The target is the jacalin-type lectin domain-containing protein from Ficus carica, and the binder is a nanobody.

Target sequence: MLLVAPWDDGSHNEVQQINISYSTNVEHGAIASIQAIYNDAAGPVHGTTPPGFQTVTIPLQSEHIKKVSGYTGDSPLAPGFTVVRSLKFETDKQTYGPYGVQIGNQSINYEVKSGSRLVGFKGTSGILLHDIAVHIGGA

Starting nanobody sequence: QVQLAESGGGLVQPGGSLRLSCSASGGIDGLLLIGWYRQAPGKQRELVASIVNFGPDYTNYADSVKGRFTISRDNVEKRVYLEMNNLKPEDTAVYYCNAIDKYGEYWGQGTQVTVSS

In silico complex, binder last:
């Protein structure tokens, strides 16, 4: 049974919303799912919404993401796999997060330079989010 | 707090089969992940198998038991099982039920499995 698989939303003009399911429990907390809503399509939900996990909607229709950051590491909810334990999104107007638990042995850091914009997401997921990366395009 | 109870351990000859069972106080419906670990004398506790308890039945197995062991849920009896087939002497260990809910991680007291001629 394949537990973890790569995904790629492709590139779009704007990210209009991000939906996240997560837990802040210190022992096993992680990002369980991410979904981006783009200007031209709703992306799929990548991951799951486990019972008792929190959800958040990040509205971005008047904001532009400048930085995506967080941590990856081990979680007992996915033994033998690295997962995304936390994510934070900084925009030109405010900071969203951190969501999850800021614990991990490696960091995520994607900065959007002046003159560029974040245009999509890609990653790896199964029951939880295992990895995330971004597509960067021109303004 | 969740209390876990294992049953089904025992003595079996090489090539034989056993079925371990785990139950949880208050049932299993609130658990996120349920699994089996084992610890042989002088060795560290290791994952044997786990099953996600929400959505599709996603399972994970140690390489040493793939194709021989099966983890499953019984939604009527509210139990998790480990079917162990083609048992080998190296499977000899204390087997522990393990569960995780939104609050924490829990362990059973263990059940002995001995594979010997």
């Amino acid at each position: 049974m394949l537990l973890v698989a790569p995904w790629d939303d492709g590139s779009h003009n704007e990210v209009q919303q991000i939906n996240i399911s997560y837990s802040t429990n210190v022992e096993h907390g992680a990002i369980a799912s991410i979904q981006a809503i783009y200007n031209d399509a709703a992306g799929p939900v990548h991951g799951t919404t486990p019972p008792g996990f929190q959800t958040v909607t990040i509205p971005l229709q008047s904001e532009h993401i400048k930085k995506v950051s967080g941590y990856t590491g081990d979680s007992p909810l996915a033994p033998g796999f690295t997962v995304v334990r936390s994510l934070k999104f900084e925009t030109d107007k405010q900071t969203y997060g951190p969501y999850g638990v800021q614990i991990g042995n490696q960091s995520i850091n994607y900065e959007v330079k002046s003159g560029s914009r974040l245009v999509g997401f890609k990653g790896t997921s199964g029951i939880l989010l295992h990895d995330i990366a971004v597509h960067i395009g021109g303004a | 707090q969740v209390q876990l109870a294992e049953s089904g351990g025992g003595l079996v000859q090489p090539g034989g089969s056993l079925r371990l069972s785990c139950s949880a106080s208050g049932g299993i419906d609130g658990l996120l992940l349920i699994g089996w670990y084992r610890q042989a004398p002088g060795k560290q506790r290791e994952l044997v198998a786990s099953i996600v308890n929400f959505g599709p039945d996603y399972t994970n197995y140690a390489d040493s038991v793939k194709g021989r062991f099966t983890i499953s849920r019984d939604n009527v009896e509210k139990r998790v099982y480990l079917e162990m087939n083609n048992l080998k002497p190296e499977d000899t260990a204390v087997y522990y039920c393990n569960a995780i809910d939104k609050y924490g991680e829990y362990w059973g007291q263990g059940t002995q499995v001995t594979v010997s001629s």

Everything below about structure or binding was computed from modeled complexes of the two proteins; none of it was measured.

## Step 1: Phe54 to Trp

This change, in CDR2, was predicted to be tolerated, with no real gain or loss, so the starting design stayed the incumbent. (Residue numbers simply count along each chain, so they won't match the usual antibody schemes.) Phe54 lay against the target's Pro50, Pro51 and Ile127. Trp54 kept both prolines but lost Ile127. One large aromatic ring replaced another on a greasy, proline-rich patch, which probably explains why so little changed.

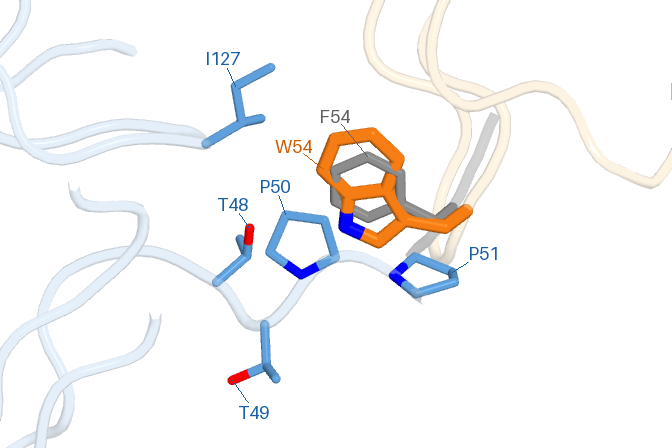
Phe54 to Trp, with the old side chain in gray, the new one in orange and the target's Thr48, Thr49, Pro50, Pro51 and Ile127 in blue. The close-ups each come from a single predicted structure, whose polar contacts are dashed; the text follows the consensus of the predictions, so the two can differ.

## Step 2: Phe54 to Lys, Tyr103 to Arg, Gly104 to Ala

Together, these three changes to the starting design were predicted to be severely damaging, and they were dropped. The model found no trustworthy placement for the variant, so there are no new contacts to read. What was at stake is clearer. Phe54 packed against the target's Pro50, Pro51 and Ile127, Tyr103 made a hydrogen bond from its backbone to the target's Asn25, and Gly104 made only slight contact. A charged lysine is a poor replacement for an aromatic ring on a greasy patch, which may be part of the trouble, but the step can't separate the three changes.

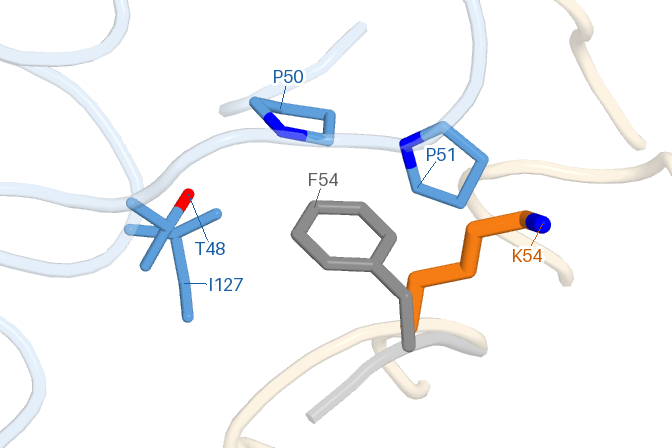
Phe54 to Lys, laid onto the earlier design's pose, near the target's Thr48, Pro50, Pro51 and Ile127.

## Step 3: Phe54 to Trp, Lys102 to Glu, Glu105 to Arg

By the model, this trio was clearly more likely to bind than the starting design, and it became the new incumbent. In CDR3, Glu105 had sat near the target's Glu27, like charge facing like charge. Arg105 turned that into a salt bridge. Lys102 had only packed on the target's Gly52, while Glu102 formed hydrogen bonds to Ser23 and His28, plus one from its backbone to Asn25. Trp54 now reached Thr48, Pro50, Pro51, Leu77 and Ile127. Since Trp54 alone had been neutral in Step 1, the gain seems to depend on the CDR3 changes, though the step doesn't show how much each one gave or whether they needed the tryptophan.

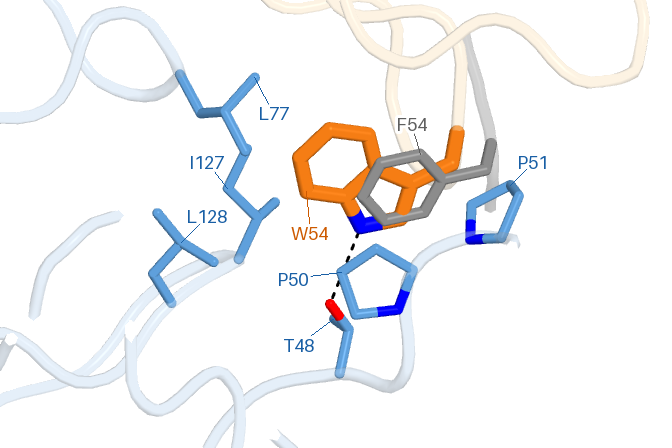
Phe54 to Trp, with the target's Thr48, Pro50, Pro51, Leu77, Ile127 and Leu128.

## Step 4: Ser50 to Phe, Tyr58 to Ile

Predicted affinity held level with this CDR2 pair, and the incumbent from Step 3 stayed in place. Ser50 had only grazed the target's Pro79, whereas Phe50 packed on Pro79 and Ile127. Ile58 packed on Leu3, where Tyr58 had made slight contacts. On the other side of the ledger, Leu32 lost His28 and Pro50, and Glu102 lost its hydrogen bond to Ser23. New greasy contact in one place was probably offset by losses elsewhere.

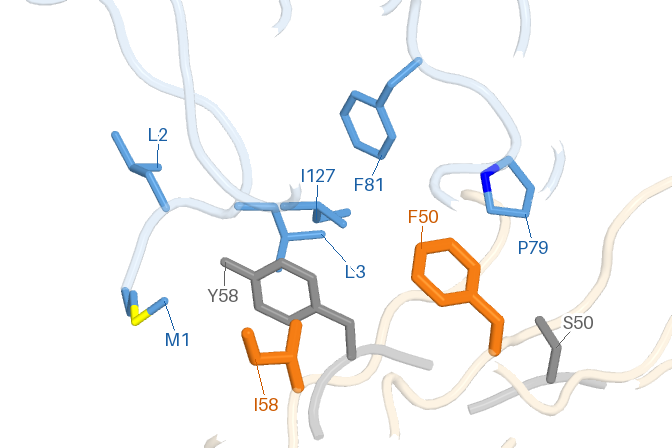
Tyr58 to Ile and Ser50 to Phe, with the target's Met1, Leu2, Leu3, Pro79, Phe81 and Ile127.

## Step 5: Ile100 to Val

The model saw no meaningful difference here, so isoleucine stayed in the incumbent. Ile100, in CDR3, packed on the target's His28 and Pro76, and the smaller Val100 only brushed His28. Leu32 also lost its contacts with Pro50, Pro51 and Leu77, while Tyr58 gained Ala78 and Pro79 and Val52 gained Leu77. The change kept the side chain greasy and took away just a little bulk, which fits a neutral result.

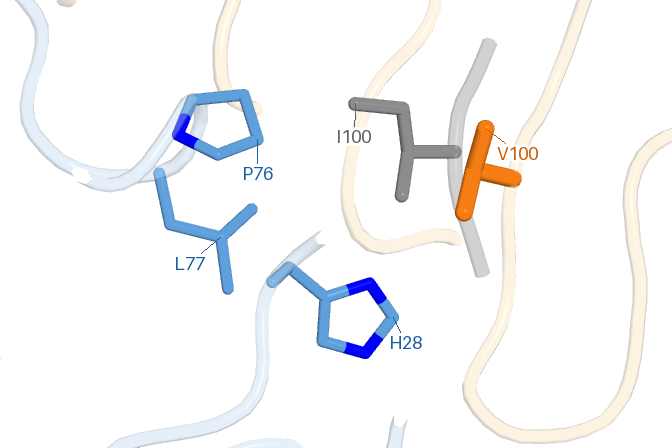
Ile100 to Val, near the target's His28, Pro76 and Leu77.

## Step 6: Glu102 to Gln

This single change was computed to be unfavorable, and the incumbent kept Glu102. Glutamine is about the same size as glutamate but carries no charge. Gln102 kept its packing on the target's Gly52 and lost the hydrogen bonds to Ser23, His28 and Asn25. The salt bridge between Arg105 and the target's Glu27 disappeared as well. Because size barely changed, the lost negative charge is the likeliest root of the problem.

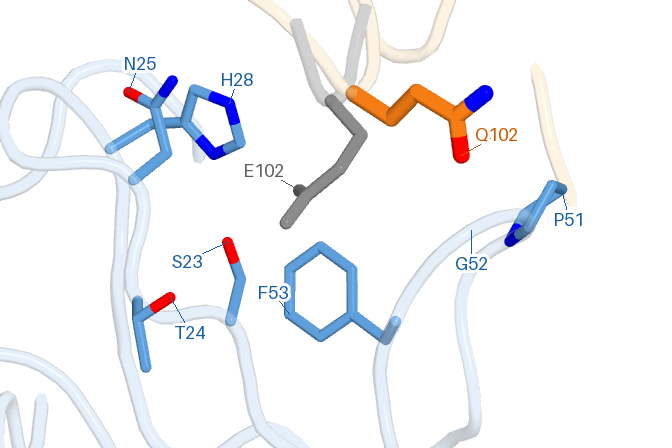
Glu102 to Gln, with the target's Ser23, Thr24, Asn25, His28, Pro51, Gly52 and Phe53.

## Step 7: Leu33 to Arg, Glu102 to Asn, Tyr103 to Ser

As a set, these changes were predicted to be tolerated, neither better nor worse than the incumbent, which stayed as it was. Asn102 lost the hydrogen bonds to the target's Ser23 and His28, but kept the one from its backbone to Asn25 and gained one from its side chain to the backbone of Pro51. In CDR1, Arg33 made a hydrogen bond to the backbone of Leu77 and packed on Leu77 and Pro79. Ser103 gained a backbone hydrogen bond to Asn25. Leu32, meanwhile, lost His28, Pro50 and Pro51. The new polar contacts may have paid for the old ones, so an uncharged residue at 102 is not ruled out in every setting.

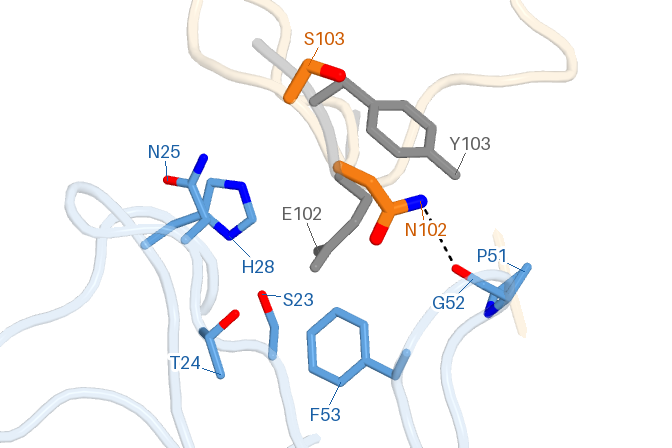
Glu102 to Asn and Tyr103 to Ser, with the target's Ser23, Thr24, Asn25, His28, Pro51, Gly52 and Phe53.

## Step 8: Trp54 to Lys, Ile100 to Met

Predicted affinity fell sharply, and the incumbent was kept. No dependable pose came out of the model, so only the old contacts can be discussed. Trp54 had a hydrogen bond to the target's Thr48 and packed on Pro50, Pro51, Leu77 and Ile127; Ile100 packed on His28 and Pro76. Methionine is still greasy, so lysine looks like the more disruptive of the two, but that is an inference, since the changes were made together.

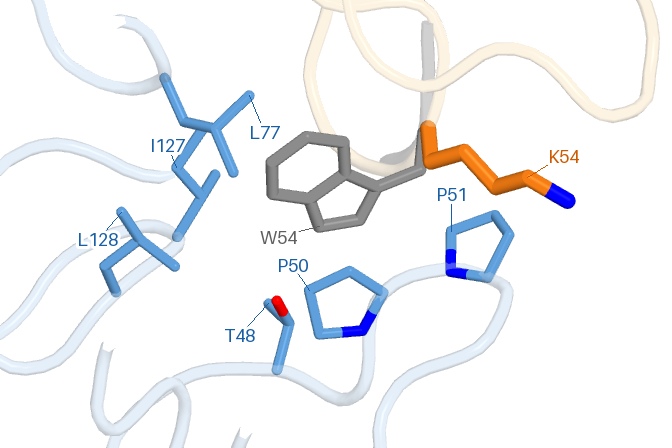
Trp54 to Lys, laid onto the earlier design's pose, near the target's Thr48, Pro50, Pro51, Leu77, Ile127 and Leu128.

## Step 9: Ser50 to Arg, Tyr58 to Leu

This CDR2 pair was computed to be favorable by a clear margin and was carried forward as the new incumbent. Leu58 packed on the target's Pro79, where Tyr58 had made only light contact with Leu2, Leu3 and Ile127. Arg50 did little more than touch Pro76. Around them, Leu33 gained Pro76 and Val52 gained Leu77 and Pro79, while Leu32 gave up Pro50, Pro51 and Leu77. Leucine's greasy side chain suits a proline, so Leu58 may account for part of the gain, but Arg50 was never tested apart from it.

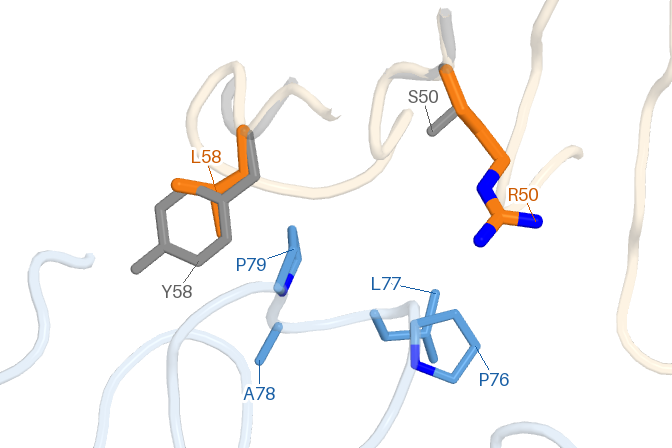
Tyr58 to Leu and Ser50 to Arg, with the old binder laid onto the new pose, near the target's Pro76, Leu77, Ala78 and Pro79.

## Step 10: Leu32 to Asn, Gly55 to Arg, Tyr103 to Ser

The combination was predicted to be badly damaging, and the incumbent from Step 9 remained. Leu32, in CDR1, had packed on the target's His28. Asn32 instead made a side-chain hydrogen bond to the backbone of Pro51. Arg55 and Ser103 made only faint contacts, as had the residues they replaced. Packing was also lost between Val52 and Pro79, Trp54 and Thr49, and Leu58 and Pro79. One new hydrogen bond probably couldn't make up for so much lost greasy contact, and the blame can't be divided among the three changes.

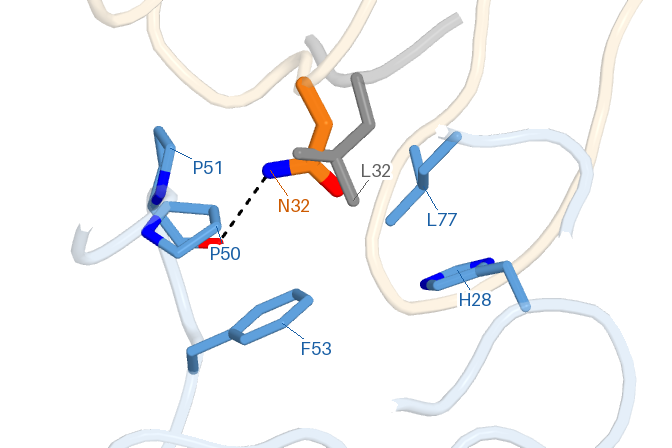
Leu32 to Asn, near the target's His28, Pro50, Pro51, Phe53 and Leu77.

## Step 11: Thr59 to Leu, Glu102 to Gln, Arg105 to Leu

By the model, this variant was much less likely to bind, and it was set aside. Gln102 kept only Gly52 of the contacts Glu102 had made with the target's Ser23, His28, Gly52 and Phe53. Leu105 packed on Pro76 and made a backbone hydrogen bond to Glu27, but it could not form the salt bridge. Leu59 found no steady partner, and the whole binder shifted on the target. Losing charge at both 102 and 105 is a reasonable suspect, though Leu59 can't be cleared.

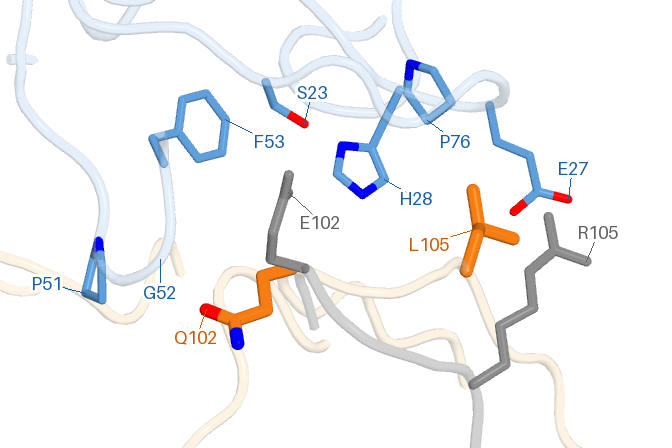
Glu102 to Gln and Arg105 to Leu, with the target's Ser23, Glu27, His28, Pro51, Gly52, Phe53 and Pro76.

## Step 12: Arg105 to Tyr

Changed on its own, this position gave a plainly unfavorable computed result, so Arg105 stayed in the incumbent. The arginine formed a salt bridge with the target's Glu27, and Tyr105 had no lasting contact with the target. Tyrosine has no positive charge to pair with a glutamate, which is the simplest explanation.

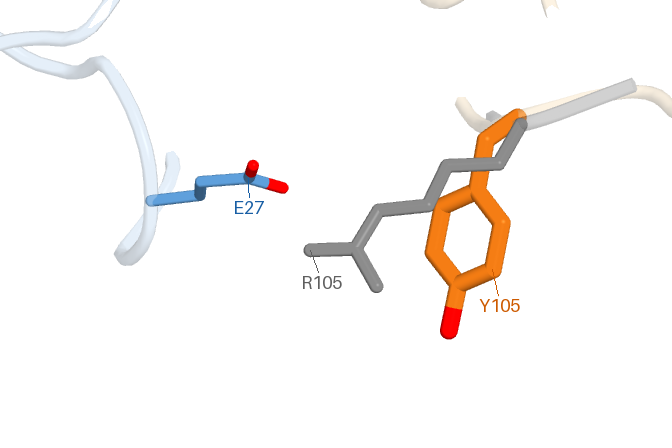
Arg105 to Tyr, beside the target's Glu27.

## Step 13: Leu33 to Met, Ile100 to Val

These two changes together were predicted to be tolerated, with no shift worth acting on, and the incumbent didn't change. Met33 packed on the target's Pro76 and Leu77 just as Leu33 had. Val100 touched His28 lightly, without the faint contact Ile100 also had with Glu27. Leu32 gained Phe53. Both positions stayed greasy, which fits the flat outcome.

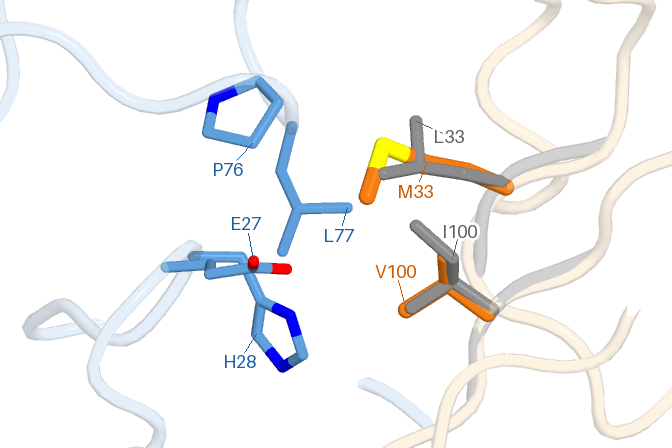
Leu33 to Met and Ile100 to Val, near the target's Glu27, His28, Pro76 and Leu77.

## Step 14: Glu102 to Ser

This lone change was computed to be strongly unfavorable, and Glu102 was retained. In the incumbent, Glu102 had hydrogen bonds to the target's Ser23 and His28 and packed on Gly52 and Phe53. With Ser102 the model could not settle on a pose, so the new contacts are unknown. Serine is shorter and uncharged, and it probably can't replace that set of contacts.

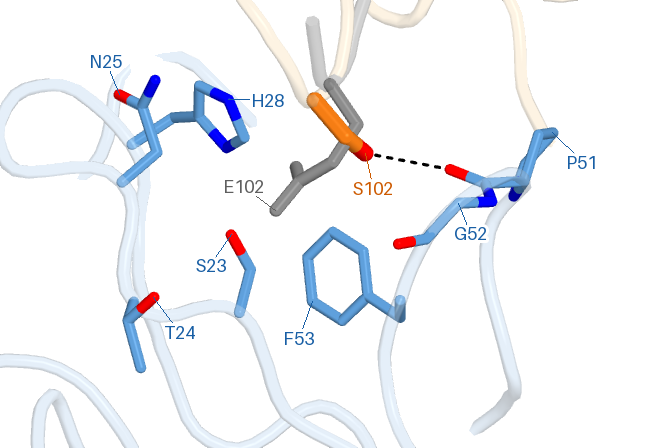
Glu102 to Ser, with the target's Ser23, Thr24, Asn25, His28, Pro51, Gly52 and Phe53.

## Step 15: Leu32 to Thr, Gly55 to Arg, Glu102 to Tyr

Predicted affinity dropped heavily with these three, and the incumbent stood. Again there was no reliable pose. The variant replaced Leu32, which packed on the target's His28, and Glu102, with its bonds to Ser23 and His28, while Gly55 had barely met Ile127. Tyr102 is bulky and lacks glutamate's charge, so it may have contributed, but the step doesn't isolate it.

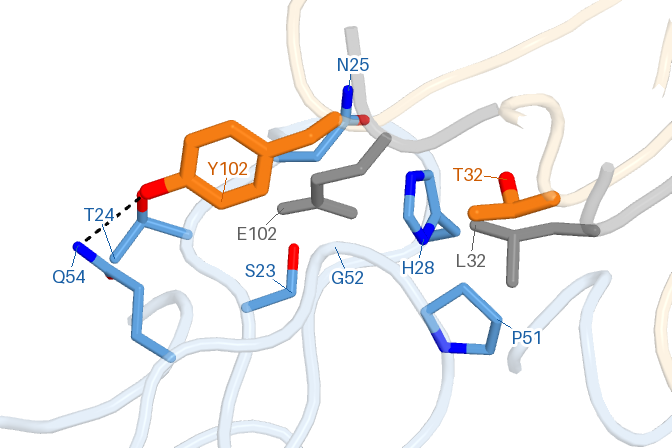
Glu102 to Tyr and Leu32 to Thr, with the target's Ser23, Thr24, Asn25, His28, Pro51, Gly52 and Gln54.

## Step 16: Glu102 to Thr

On its own, this change was predicted to be very damaging, and it was not kept. As with serine, no believable pose emerged, so only the loss of Glu102's contacts with the target's Ser23, His28, Gly52 and Phe53 can be discussed. Threonine is also smaller than glutamate and uncharged, which likely leaves this pocket of polar partners poorly served.

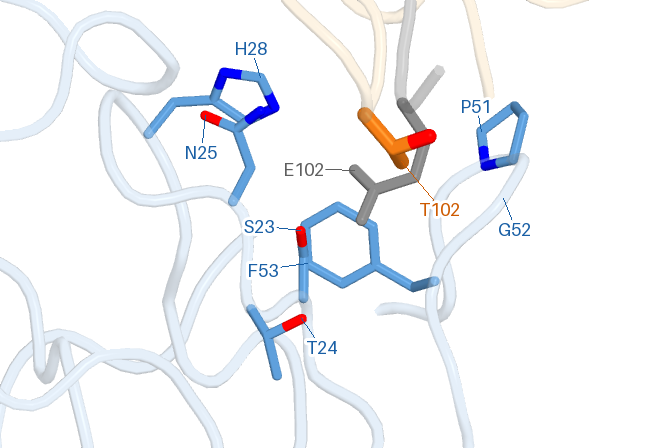
Glu102 to Thr, with the target's Ser23, Thr24, Asn25, His28, Pro51, Gly52 and Phe53.

## Step 17: Ile100 to Val

Made alone on the Step 9 incumbent, this change was computed to be favorable, clearly enough to become the new incumbent. Ile100 had lightly touched the target's Glu27 and His28, and Val100 touched only His28. The contacts don't explain the gain. The same change was neutral in Step 5, before Arg50 and Leu58 were present, and neutral again beside Met33 in Step 13, so its value seems to depend on its surroundings.

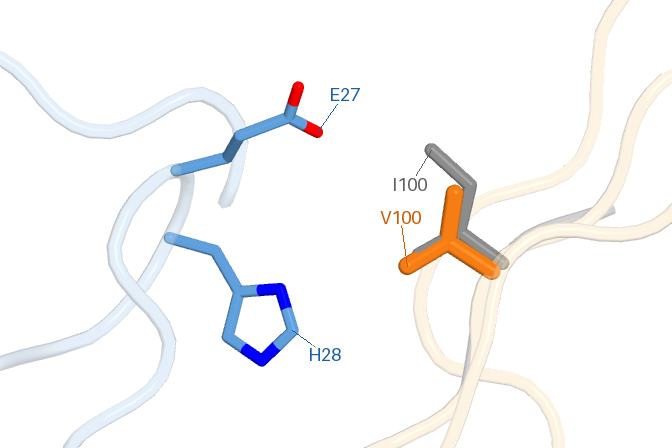
Ile100 to Val, near the target's Glu27 and His28.

## Where it ended up

The Step 17 design was the overall best, and by the model it is far more likely to bind than the starting nanobody. It carries Arg50, Trp54, Leu58, Val100, Glu102 and Arg105.

Final nanobody sequence: QVQLAESGGGLVQPGGSLRLSCSASGGIDGLLLIGWYRQAPGKQRELVARIVNWGPDLTNYADSVKGRFTISRDNVEKRVYLEMNNLKPEDTAVYYCNAVDEYGRYWGQGTQVTVSS

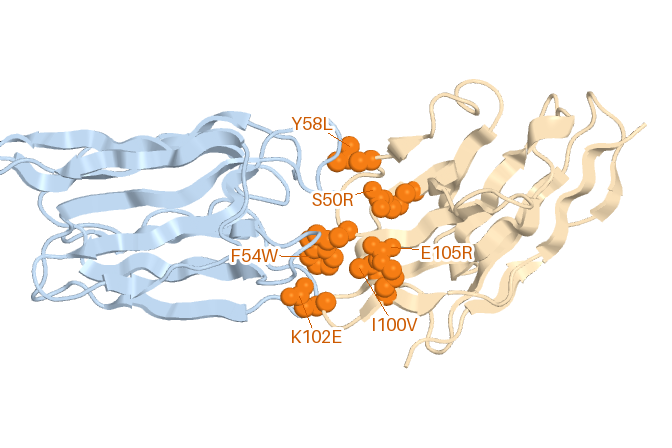
The whole final complex, with the target in pale blue, the binder in pale orange and the side chains that differ from the start as orange spheres.

## What this target wants from a binder

The predictions favor a greasy surface flanked by two well-placed charges. At 54, a large aromatic side chain suits the target's Pro50, Pro51 and Ile127. Phe and Trp scored alike when swapped alone, while Lys appeared only in variants that fared very badly, always alongside other changes.

Position 102 is the most sensitive one tested. Glutamate meets the target's Ser23 and His28, and Gln, Ser and Thr each hurt when tried alone. Asn got by only in company with other changes. At 105, a positive charge to pair with the target's Glu27 is favored: Tyr was worse by itself, and Leu was part of a failed combination.

Leu33, Val52 and Leu58 cover the target's Pro76, Leu77 and Pro79, and greasy side chains fit there. Met33 was tolerated, as was Arg33 within a larger set, so 33 has some latitude. Leu58 arrived with Arg50, so their shares of the gain remain unknown. At 32, leucine packs on the target's His28. Both polar replacements failed, but each came with Arg55, so either position could be at fault. At 100, a small greasy residue is enough, and how much it helps depends on its neighbors.

The things to avoid are lysine in the aromatic spot at 54, a short uncharged side chain at 102, and the loss of positive charge at 105.